A proline sits in the middle of this site, exposed on a loop near the target's C-terminus, with a tyrosine, a glutamine and a tryptophan just after it. The target is dTDP-4-dehydrorhamnose 3,5-epimerase from bacteria, an enzyme of the pathway that makes the sugar rhamnose. The binder is a 91-residue helical minibinder.

Target sequence: MDKLDNNEQIEGVIIQPLRQIENERGTVLHMLRKDSPLFMGFGEIYFSEVKFDVVKAWKRHKKMTQHFAVPYGKILLVIYDSREGSKTFGEINEYLLGRPDNYNLFRIPPQVYYGFKGLNDTVSLIANCADIPHSPDETEKIDINNNIIPYQWNCKV

Starting binder sequence: QKLSASEINEALRLARRELRSQGLSSRAINALFKALFGKGISRSDFAAAMRRLEAVKSNPDATVEDVERAFQDLLDSYGLSDLLKIAREQQ

Folding the sequences together gives this model.
């Protein structure tokens, strides 16, 4: 079970189990195919690292749809629905991402705030396949100690 | 005694559940939380207050009116007493 809360699932967040094809030489980890019903177009792919117990939050993208997978390590992914027109406006969802038990593709719609905390004792690696490339005007940020999002991160920072 | 992040987030979830049970929409609840935290009230202090309210609810002698009064008293202490009434009227 990758969802850690009992809240209503945020509208437009899609979760798809991903294949892990294991043999004695290692594991092939699937992520996103062009023929997937979740594919929105290709803009950019990149990887983010996060160290143990570090929080990287909060970000929101104006038009970008993102696909997250965690092929190495584990993260806590937290999503806040900041879209005033959404039927799930104001909901907070908490997800565990990482292998082997929680290797899933997360499609994150635009206009929601998200952040994540590294749970692996070294680093965790987040693959992000976005449907449009990043630009300076695409990303909005607010501090983790903001007065808007009713969520408390478990960290010292 | 300092509450953990897990305890704070549980209190926030319980508060949301309680407000929904009173008929508030998600929009109304979000406006209430925004007003609460915009006044500078810490999540930890709010969570501690919510845990005290939960203790009232757990009292086998407590009536529905006791719980409602305790919740209204909590809102009054933060200067939010009219927001719940207005939120119900506007949804």
């Amino acid at each position: 079970m990758d969802k850690l809360d009992n809240n209503e699932q945020i509208e437009g967040v899609i979760i798809q189990p991903l294949r892990q094809i294991e043999n004695e030489r290692g594991t092939v980890l699937h992520m996103l195919r062009k023929d997937s019903p979740l594919f929105m177009g290709f803009g950019e792919i990149y990887f983010s690292e996060v160290k143990f117990d570090v929080v990287k939050a909060w970000k929101r993208h104006k038009k970008m749809t993102q696909h997250f997978a965690v092929p190495y390590g584990k993260i806590l992914l937290v999503i806040y629905d900041s879209r005033e027109g959404s039927k799930t406006f104001g909901e907070i969802n908490e997800y565990l991402l990482g292998r082997p038990d929680n290797y899933n593709l997360f499609r994150i719609p635009p206009q929601v705030y998200y952040g994540f905390k590294g749970l692996n004792d070294t680093v965790s690696l987040i693959a992000n396949c976005a449907d449009i490339p990043h630009s300076p005007d695409e990303t909005e940020k607010i501090d983790i100690n903001n007065n808007i999002i009713p969520y408390q991160w478990n960290c010292k920072v | 005694q300092k509450l953990s992040a897990s305890e704070i987030n549980e209190a926030l979830r319980l508060a949301r559940r309680e407000l929904r049970s009173q008929g508030l929409s998600s929009r109304a609840i979000n406006a209430l939380f925004k007003a609460l935290f915009g006044k500078g009230i810490s999540r930890s202090d709010f969570a501690a207050a919510m845990r005290r309210l939960e203790a009232v609810k757990s009292n086998p002698d407590a009536t529905v009116e006791d719980v409602e009064r305790a919740f209204q008293d909590l809102l009054d202490s933060y200067g939010l007493s009219d927001l719940l009434k207005i939120a119900r009227e506007q949804q």

The proline is Pro150. In the starting model, the binder's Leu12, Phe33 and Phe37 pack on it. Helix 1 also runs along the target's Tyr151, Gln152 and Asn154, while helix 2 covers Phe89 and Gly90. Arg43, on helix 3, hydrogen-bonds to the backbone of the loop around the proline. Acidic target residues, Glu84, Glu91 and Glu94 among them, face binder arginines.

Structures and outcomes alike are computed, not measured: each mutation's effect is inferred from how convincing the modelled interface looks. Each round mutates the baseline, meaning the best-ranked design up to that point.

## Round 1: Asn30Tyr and Tyr78Leu

Asn30, on helix 2, packs on the target's Phe89 and Gly90. Tyr78, on helix 4, has no steady contact with the target.

The pair is predicted to bind far better, and both mutations enter the baseline. Tyr30 now packs on Phe89 alone, and Arg20 loses its salt bridge with Glu91. An aromatic ring probably suits Phe89 better than a small polar amide does, though the share owed to Leu78 is unknown.

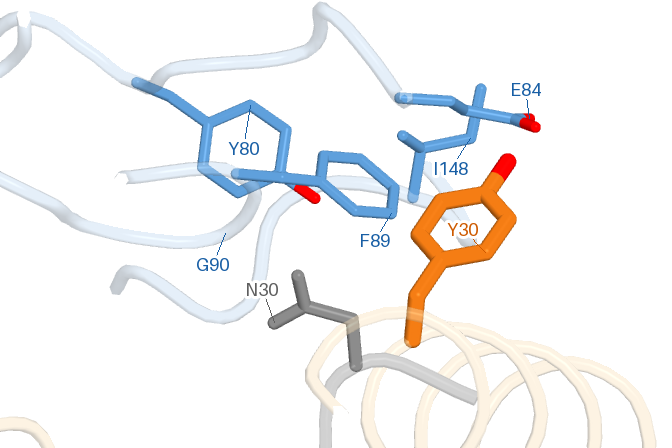
Close-up of Asn30Tyr near the target's Phe89, Gly90 and Tyr80, with the old side chain gray, the new one orange and target residues blue. Here and below, any dashes link polar atoms that lie close in one sampled model; the text goes by what most predictions agree on, which may be fewer bonds.

## Round 2: Asn9His and Arg16His

Both positions are on helix 1. Asn9 packs on Tyr151 and Gln152, and its side chain hydrogen-bonds to the backbone of Gln152. Arg16 forms a salt bridge with Glu91, packs on Gly90 and hydrogen-bonds to the backbone of Phe89.

This double mutant ranks far lower, so the baseline is unchanged. The model no longer places the binder dependably, which leaves no new contacts to read. Histidine is shorter than arginine and often uncharged, so a weaker pairing with Glu91 is one plausible cause; His9 may matter as much.

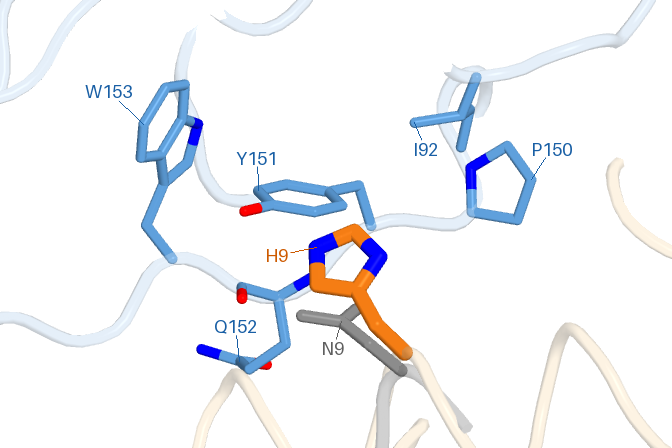
Close-up of Asn9His, laid onto the earlier design's pose, near the target's Tyr151 and Gln152.

## Round 3: Leu12Phe and Ser44Gln

Leu12, on helix 1, packs on Pro150. Ser44, on helix 3, has no steady contact with the target.

Together the mutations are predicted to be helpful, and both are carried forward. Phe12 keeps Pro150 and adds Tyr151, while Gln44 still touches nothing on the target. The larger aromatic side chain likely covers more of this greasy patch, although Gln44 is not ruled out as a contributor.

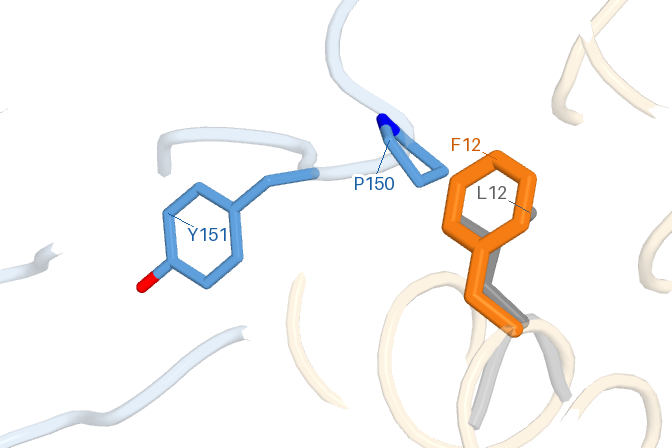
Close-up of Leu12Phe beside the target's Pro150 and Tyr151.

## Round 4: Ala5Val and Phe37Gln

Ala5, near the start of helix 1, packs on Gln152 and Asn154. Phe37, at the end of helix 2, packs on Asn147 and Pro150.

The prediction is much worse binding, and neither mutation is kept. The binder's position is too uncertain for its contacts to be trusted. Glutamine is polar and lacks the ring that phenylalanine offers to Pro150, which may explain the drop, but the bulkier Val5 arrives at the same time.

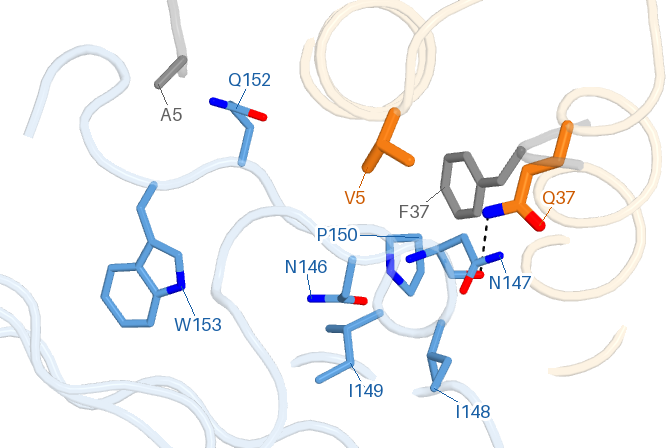
Close-up of Phe37Gln and Ala5Val, with the target's Asn147, Pro150 and Gln152 among the residues drawn.

## Round 5: Asn9Leu and Arg43Gln

Asn9 still packs on Tyr151 and Gln152 and hydrogen-bonds to the Gln152 backbone. Arg43 hydrogen-bonds through its side chain to the backbone of three target residues: Asn146, Ile149 and Tyr151.

Far lower is where this pair ranks, and the baseline stands. Again no reliable placement emerges. Leucine cannot form hydrogen bonds with its side chain, and glutamine is shorter than arginine, so both mutations probably cost polar contacts with the target's backbone. Which loss weighs more is open.

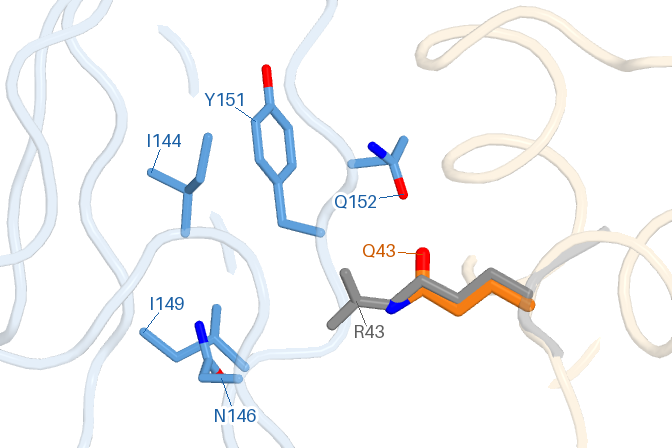
Close-up of Arg43Gln, laid onto the earlier design's pose, near the target's Asn146, Ile149 and Tyr151.

## Round 6: Phe12Leu and Phe37Tyr

Phe12 packs on Pro150 and Tyr151, and Phe37 on Asn147 and Pro150. The first mutation restores the starting residue; the second adds a hydroxyl to the ring.

The combination is predicted to be very harmful and is dropped. Leu12 keeps only Pro150, and Tyr37 keeps only Asn147. Ser26 and Arg43 each lose a backbone hydrogen bond, to Phe89 and Tyr151 respectively, while Tyr30 gains packing on Ile148. The likeliest reading is reduced cover over Pro150, with the blame shared between the two positions.

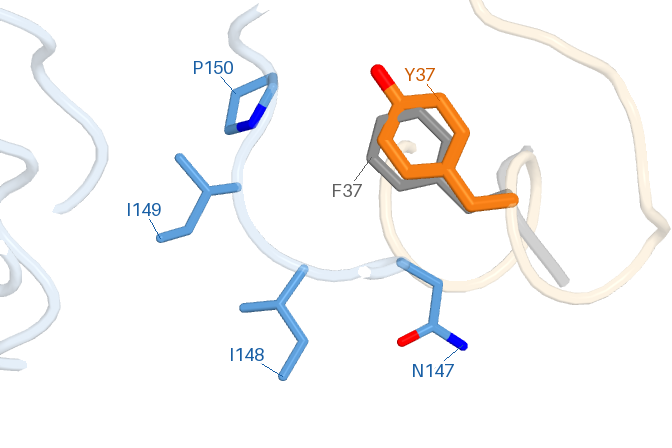
Close-up of Phe37Tyr near the target's Asn147 and Pro150.

## Round 7: Phe37Val and Arg43Ala

Phe37 has the same two partners, Asn147 and Pro150, and Arg43 the same three backbone hydrogen bonds.

Once more the variant is predicted to bind far worse, and the baseline does not move. Val37 reaches Asn147 but not Pro150, Ala43 makes only slight contact with Gln152, and Phe12 loses Tyr151. Both new side chains are much smaller than the old ones, so lost reach is a reasonable explanation, though not one that separates the two.

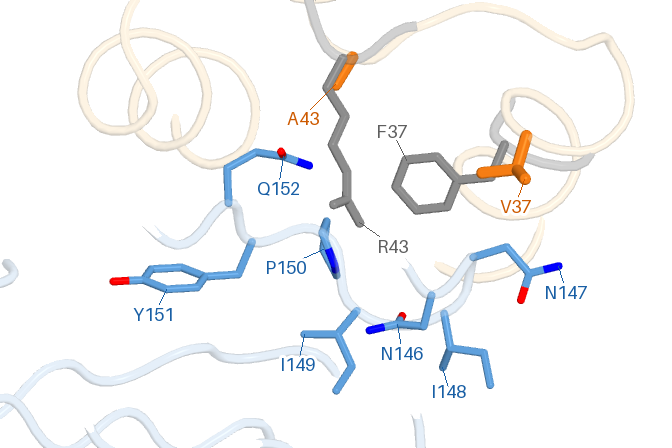
Close-up of Arg43Ala and Phe37Val, with the target's Asn146, Asn147, Ile149 and Pro150 among the residues drawn.

## Round 8: Ser26Asn and Leu74Val

Ser26, at the start of helix 2, packs on Phe89 and hydrogen-bonds to its backbone. Leu74, on helix 4, has no steady contact with the target.

This pair ranks higher, and both mutations join the baseline. Asn26 still packs on Phe89, but its hydrogen bond now goes to the backbone of Lys87. Phe37 also gains packing on Ile149. Asparagine's longer polar side chain may account for the new hydrogen bond; whether that, or Val74, drives the gain is not settled.

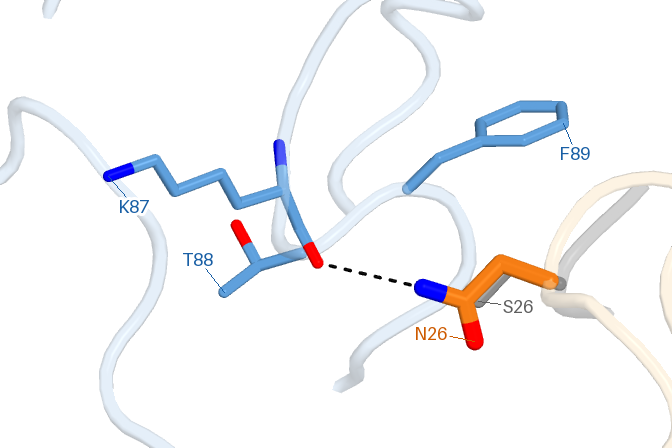
Close-up of Ser26Asn near the target's Lys87 and Phe89.

## Round 9: Ala55Lys and Asp61Asn

Ala55 is on helix 3 and Asp61 in a loop. Neither has a steady contact with the target.

The mutations are predicted to be harmless, ranking about level, so the baseline stays. Both new residues remain clear of the target. Arg20 picks up a salt bridge with Glu8, without a visible benefit. Distance from the interface is probably why so little changes.

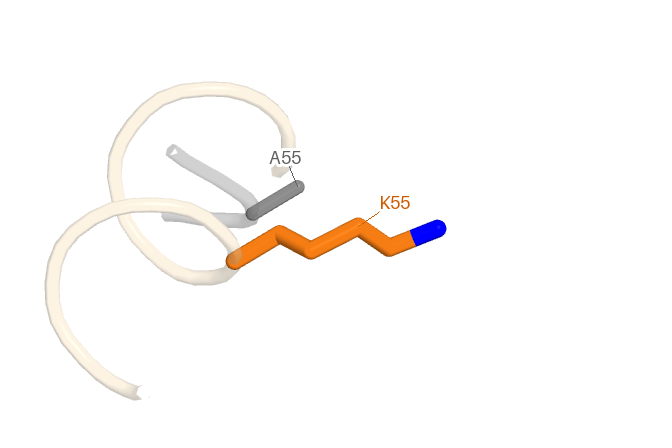
Close-up of Ala55Lys, with no target residue close enough to be drawn.

## Round 10: Lys2Arg and Arg27Tyr

Lys2, in the loop before helix 1, does not steadily touch the target. Arg27, on helix 2, forms a salt bridge with Glu84 and hydrogen-bonds to its backbone.

No real difference is predicted, and the baseline is kept. Tyr27 packs on Glu84 and Phe89 instead, while Arg13 and Arg20 gain salt bridges with Glu94 and Glu8. Aromatic packing on Phe89 may make up for the lost charge pairing.

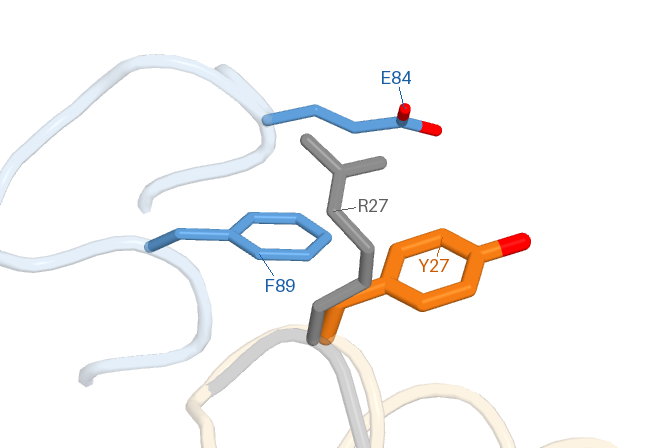
Close-up of Arg27Tyr near the target's Glu84 and Phe89.

## Round 11: Tyr30His and Ala48His

Tyr30 packs on Phe89. Ala48, on helix 3, has no steady contact with the target.

The double mutant ranks about even with the baseline, which is retained. His30 still packs on Phe89, and His48 touches nothing there. Histidine is also aromatic, which may be why the swap is tolerated.

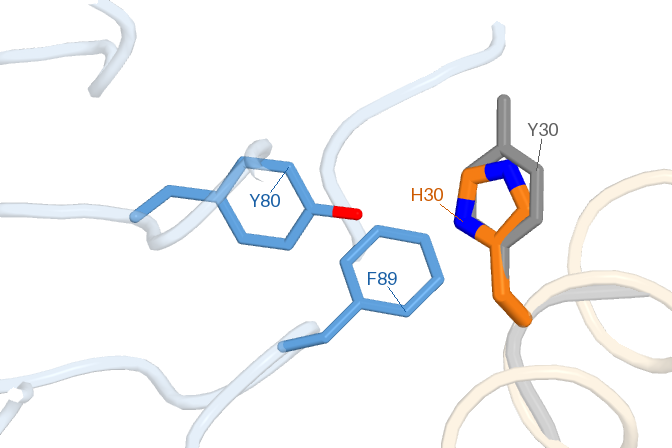
Close-up of Tyr30His near the target's Phe89 and Tyr80.

## Round 12: Lys2Arg and Gly38Asn

Lys2 and Gly38, the latter at the end of helix 2, both lack steady contacts with the target.

These mutations, too, are predicted to be harmless, and the baseline is unchanged. Neither new side chain settles against the target, which fits the flat result. At position 2, one positive charge simply replaces another.

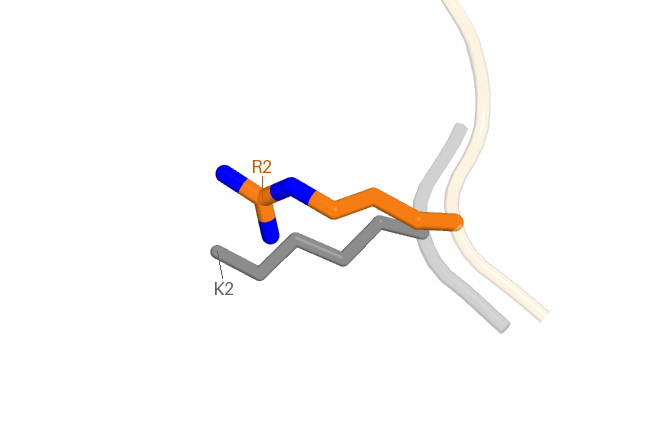
Close-up of Lys2Arg, with no target residue close enough to be drawn.

## Round 13: Asn9Ala and Tyr30Met

Asn9 packs on Tyr151 and Gln152 and hydrogen-bonds to the Gln152 backbone; Tyr30 packs on Phe89.

Binding is predicted to be far worse, and both mutations are discarded. The whole binder shifts. Ala9 packs on Asn154 instead, Met30 touches Tyr80, Phe89 and Gly90, and Arg16 loses its contacts with Phe89 and Gly90. Alanine's side chain cannot hydrogen-bond, whereas Met30 still covers Phe89, so suspicion falls more on position 9, without proof.

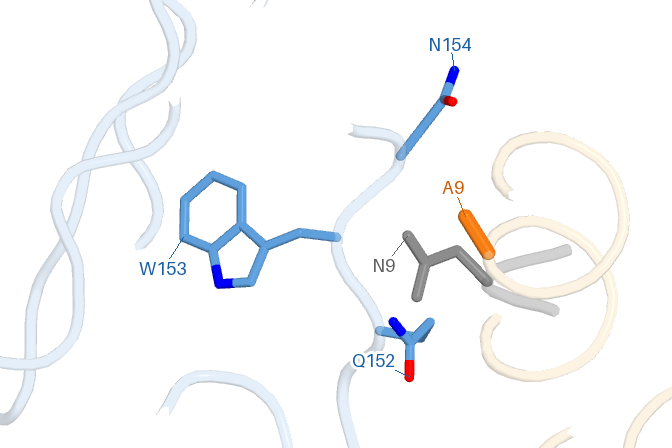
Close-up of Asn9Ala, with the old binder laid onto the new pose, near the target's Gln152 and Asn154.

## Round 14: Tyr30His and Gly38Asn

Tyr30 packs on Phe89, and Gly38 has no steady partner on the target.

Predicted binding is essentially unchanged, so the baseline remains. His30 packs on Phe89 and hydrogen-bonds to Tyr80, and Asn38 lightly meets Asn147. Arg27 loses its salt bridge with Glu84. The retained aromatic contact with Phe89 probably matters most for this tolerance.

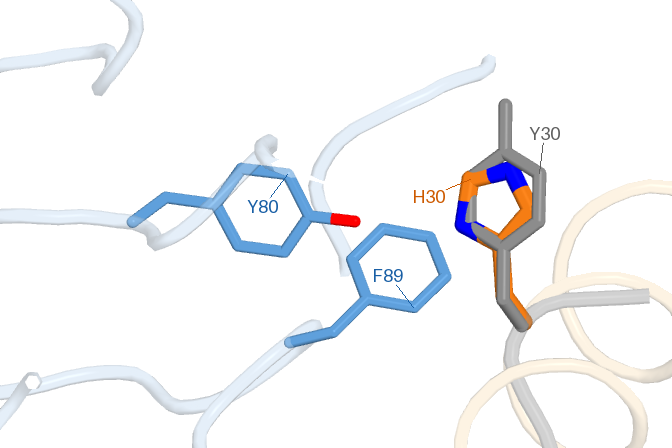
Close-up of Tyr30His near the target's Tyr80 and Phe89.

## Round 15: Phe12Leu and Phe37Ile

Phe12 packs on Pro150 and Tyr151; Phe37 packs on Asn147, Ile149 and Pro150.

The pair ranks far lower and is not adopted. Leu12 keeps Pro150 but loses Tyr151, Ile37 keeps only Asn147, and the salt bridge between Arg27 and Glu84 disappears. Isoleucine is greasy but smaller than phenylalanine and has no ring, so poorer cover of Pro150 is the likely problem, with Leu12 possibly adding to it.

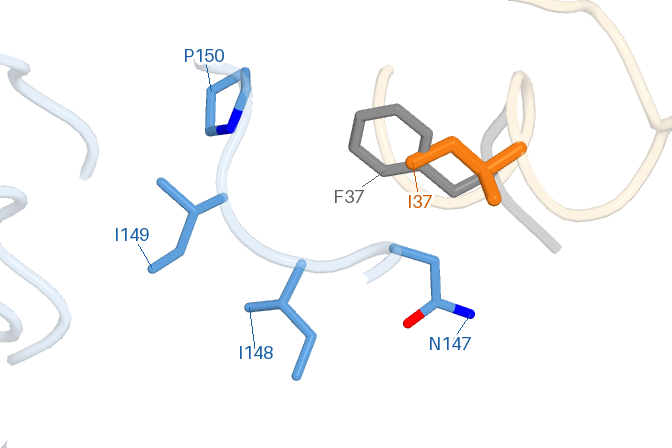
Close-up of Phe37Ile near the target's Asn147, Ile149 and Pro150.

## The final design

The best-ranked design is the one from round 8, carrying Leu12Phe, Ser26Asn, Asn30Tyr, Ser44Gln, Leu74Val and Tyr78Leu. It is predicted to bind far better than the starting design, with a confidently modelled interface.

Final binder sequence: QKLSASEINEAFRLARRELRSQGLSNRAIYALFKALFGKGISRQDFAAAMRRLEAVKSNPDATVEDVERAFQDVLDSLGLSDLLKIAREQQ

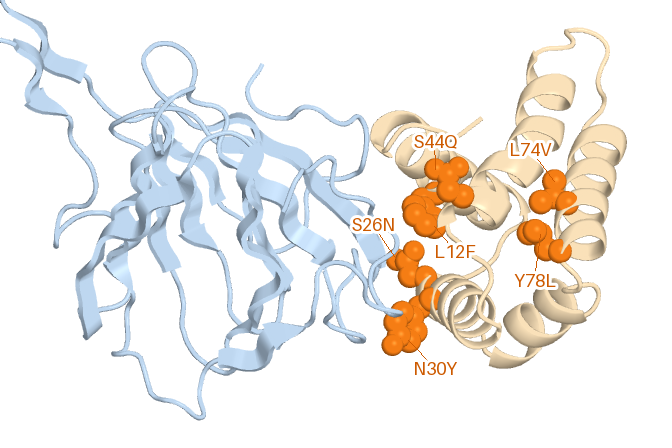
The whole final complex, target pale blue and binder pale orange, with the side chains that differ from the start as orange spheres.

## What this target wants from a binder

The predictions favor large aromatic side chains around Pro150. Phenylalanine at position 37 is the firmest case: glutamine, tyrosine, valine and isoleucine all rank far lower, though always alongside a second mutation. Phe12 adds Tyr151 and looks better than leucine, with the same caveat. Phe33 also packs on Pro150 but is untested.

Over Phe89, position 30 favors an aromatic residue; tyrosine and histidine rank alike. Asn26 alongside it offers a hydrogen bond to the Lys87 backbone.

Polar anchors flank this greasy center. Asn9 pairs with the Gln152 backbone, and histidine, leucine and alanine all appear in much weaker designs. Arg43 holds the backbone of the Pro150 loop, and shorter replacements accompany large losses. Arg16, which meets Glu91, is best left alone, though it is tested only once, together with Asn9. Arg27 is more flexible, since tyrosine serves about as well.

What to avoid, then, is shrinking or adding polarity at Phe37, or removing the hydrogen-bonding side chains at 9 and 43. Positions 2, 38, 48, 55 and 61 tolerate the changes tried but offer no predicted gain.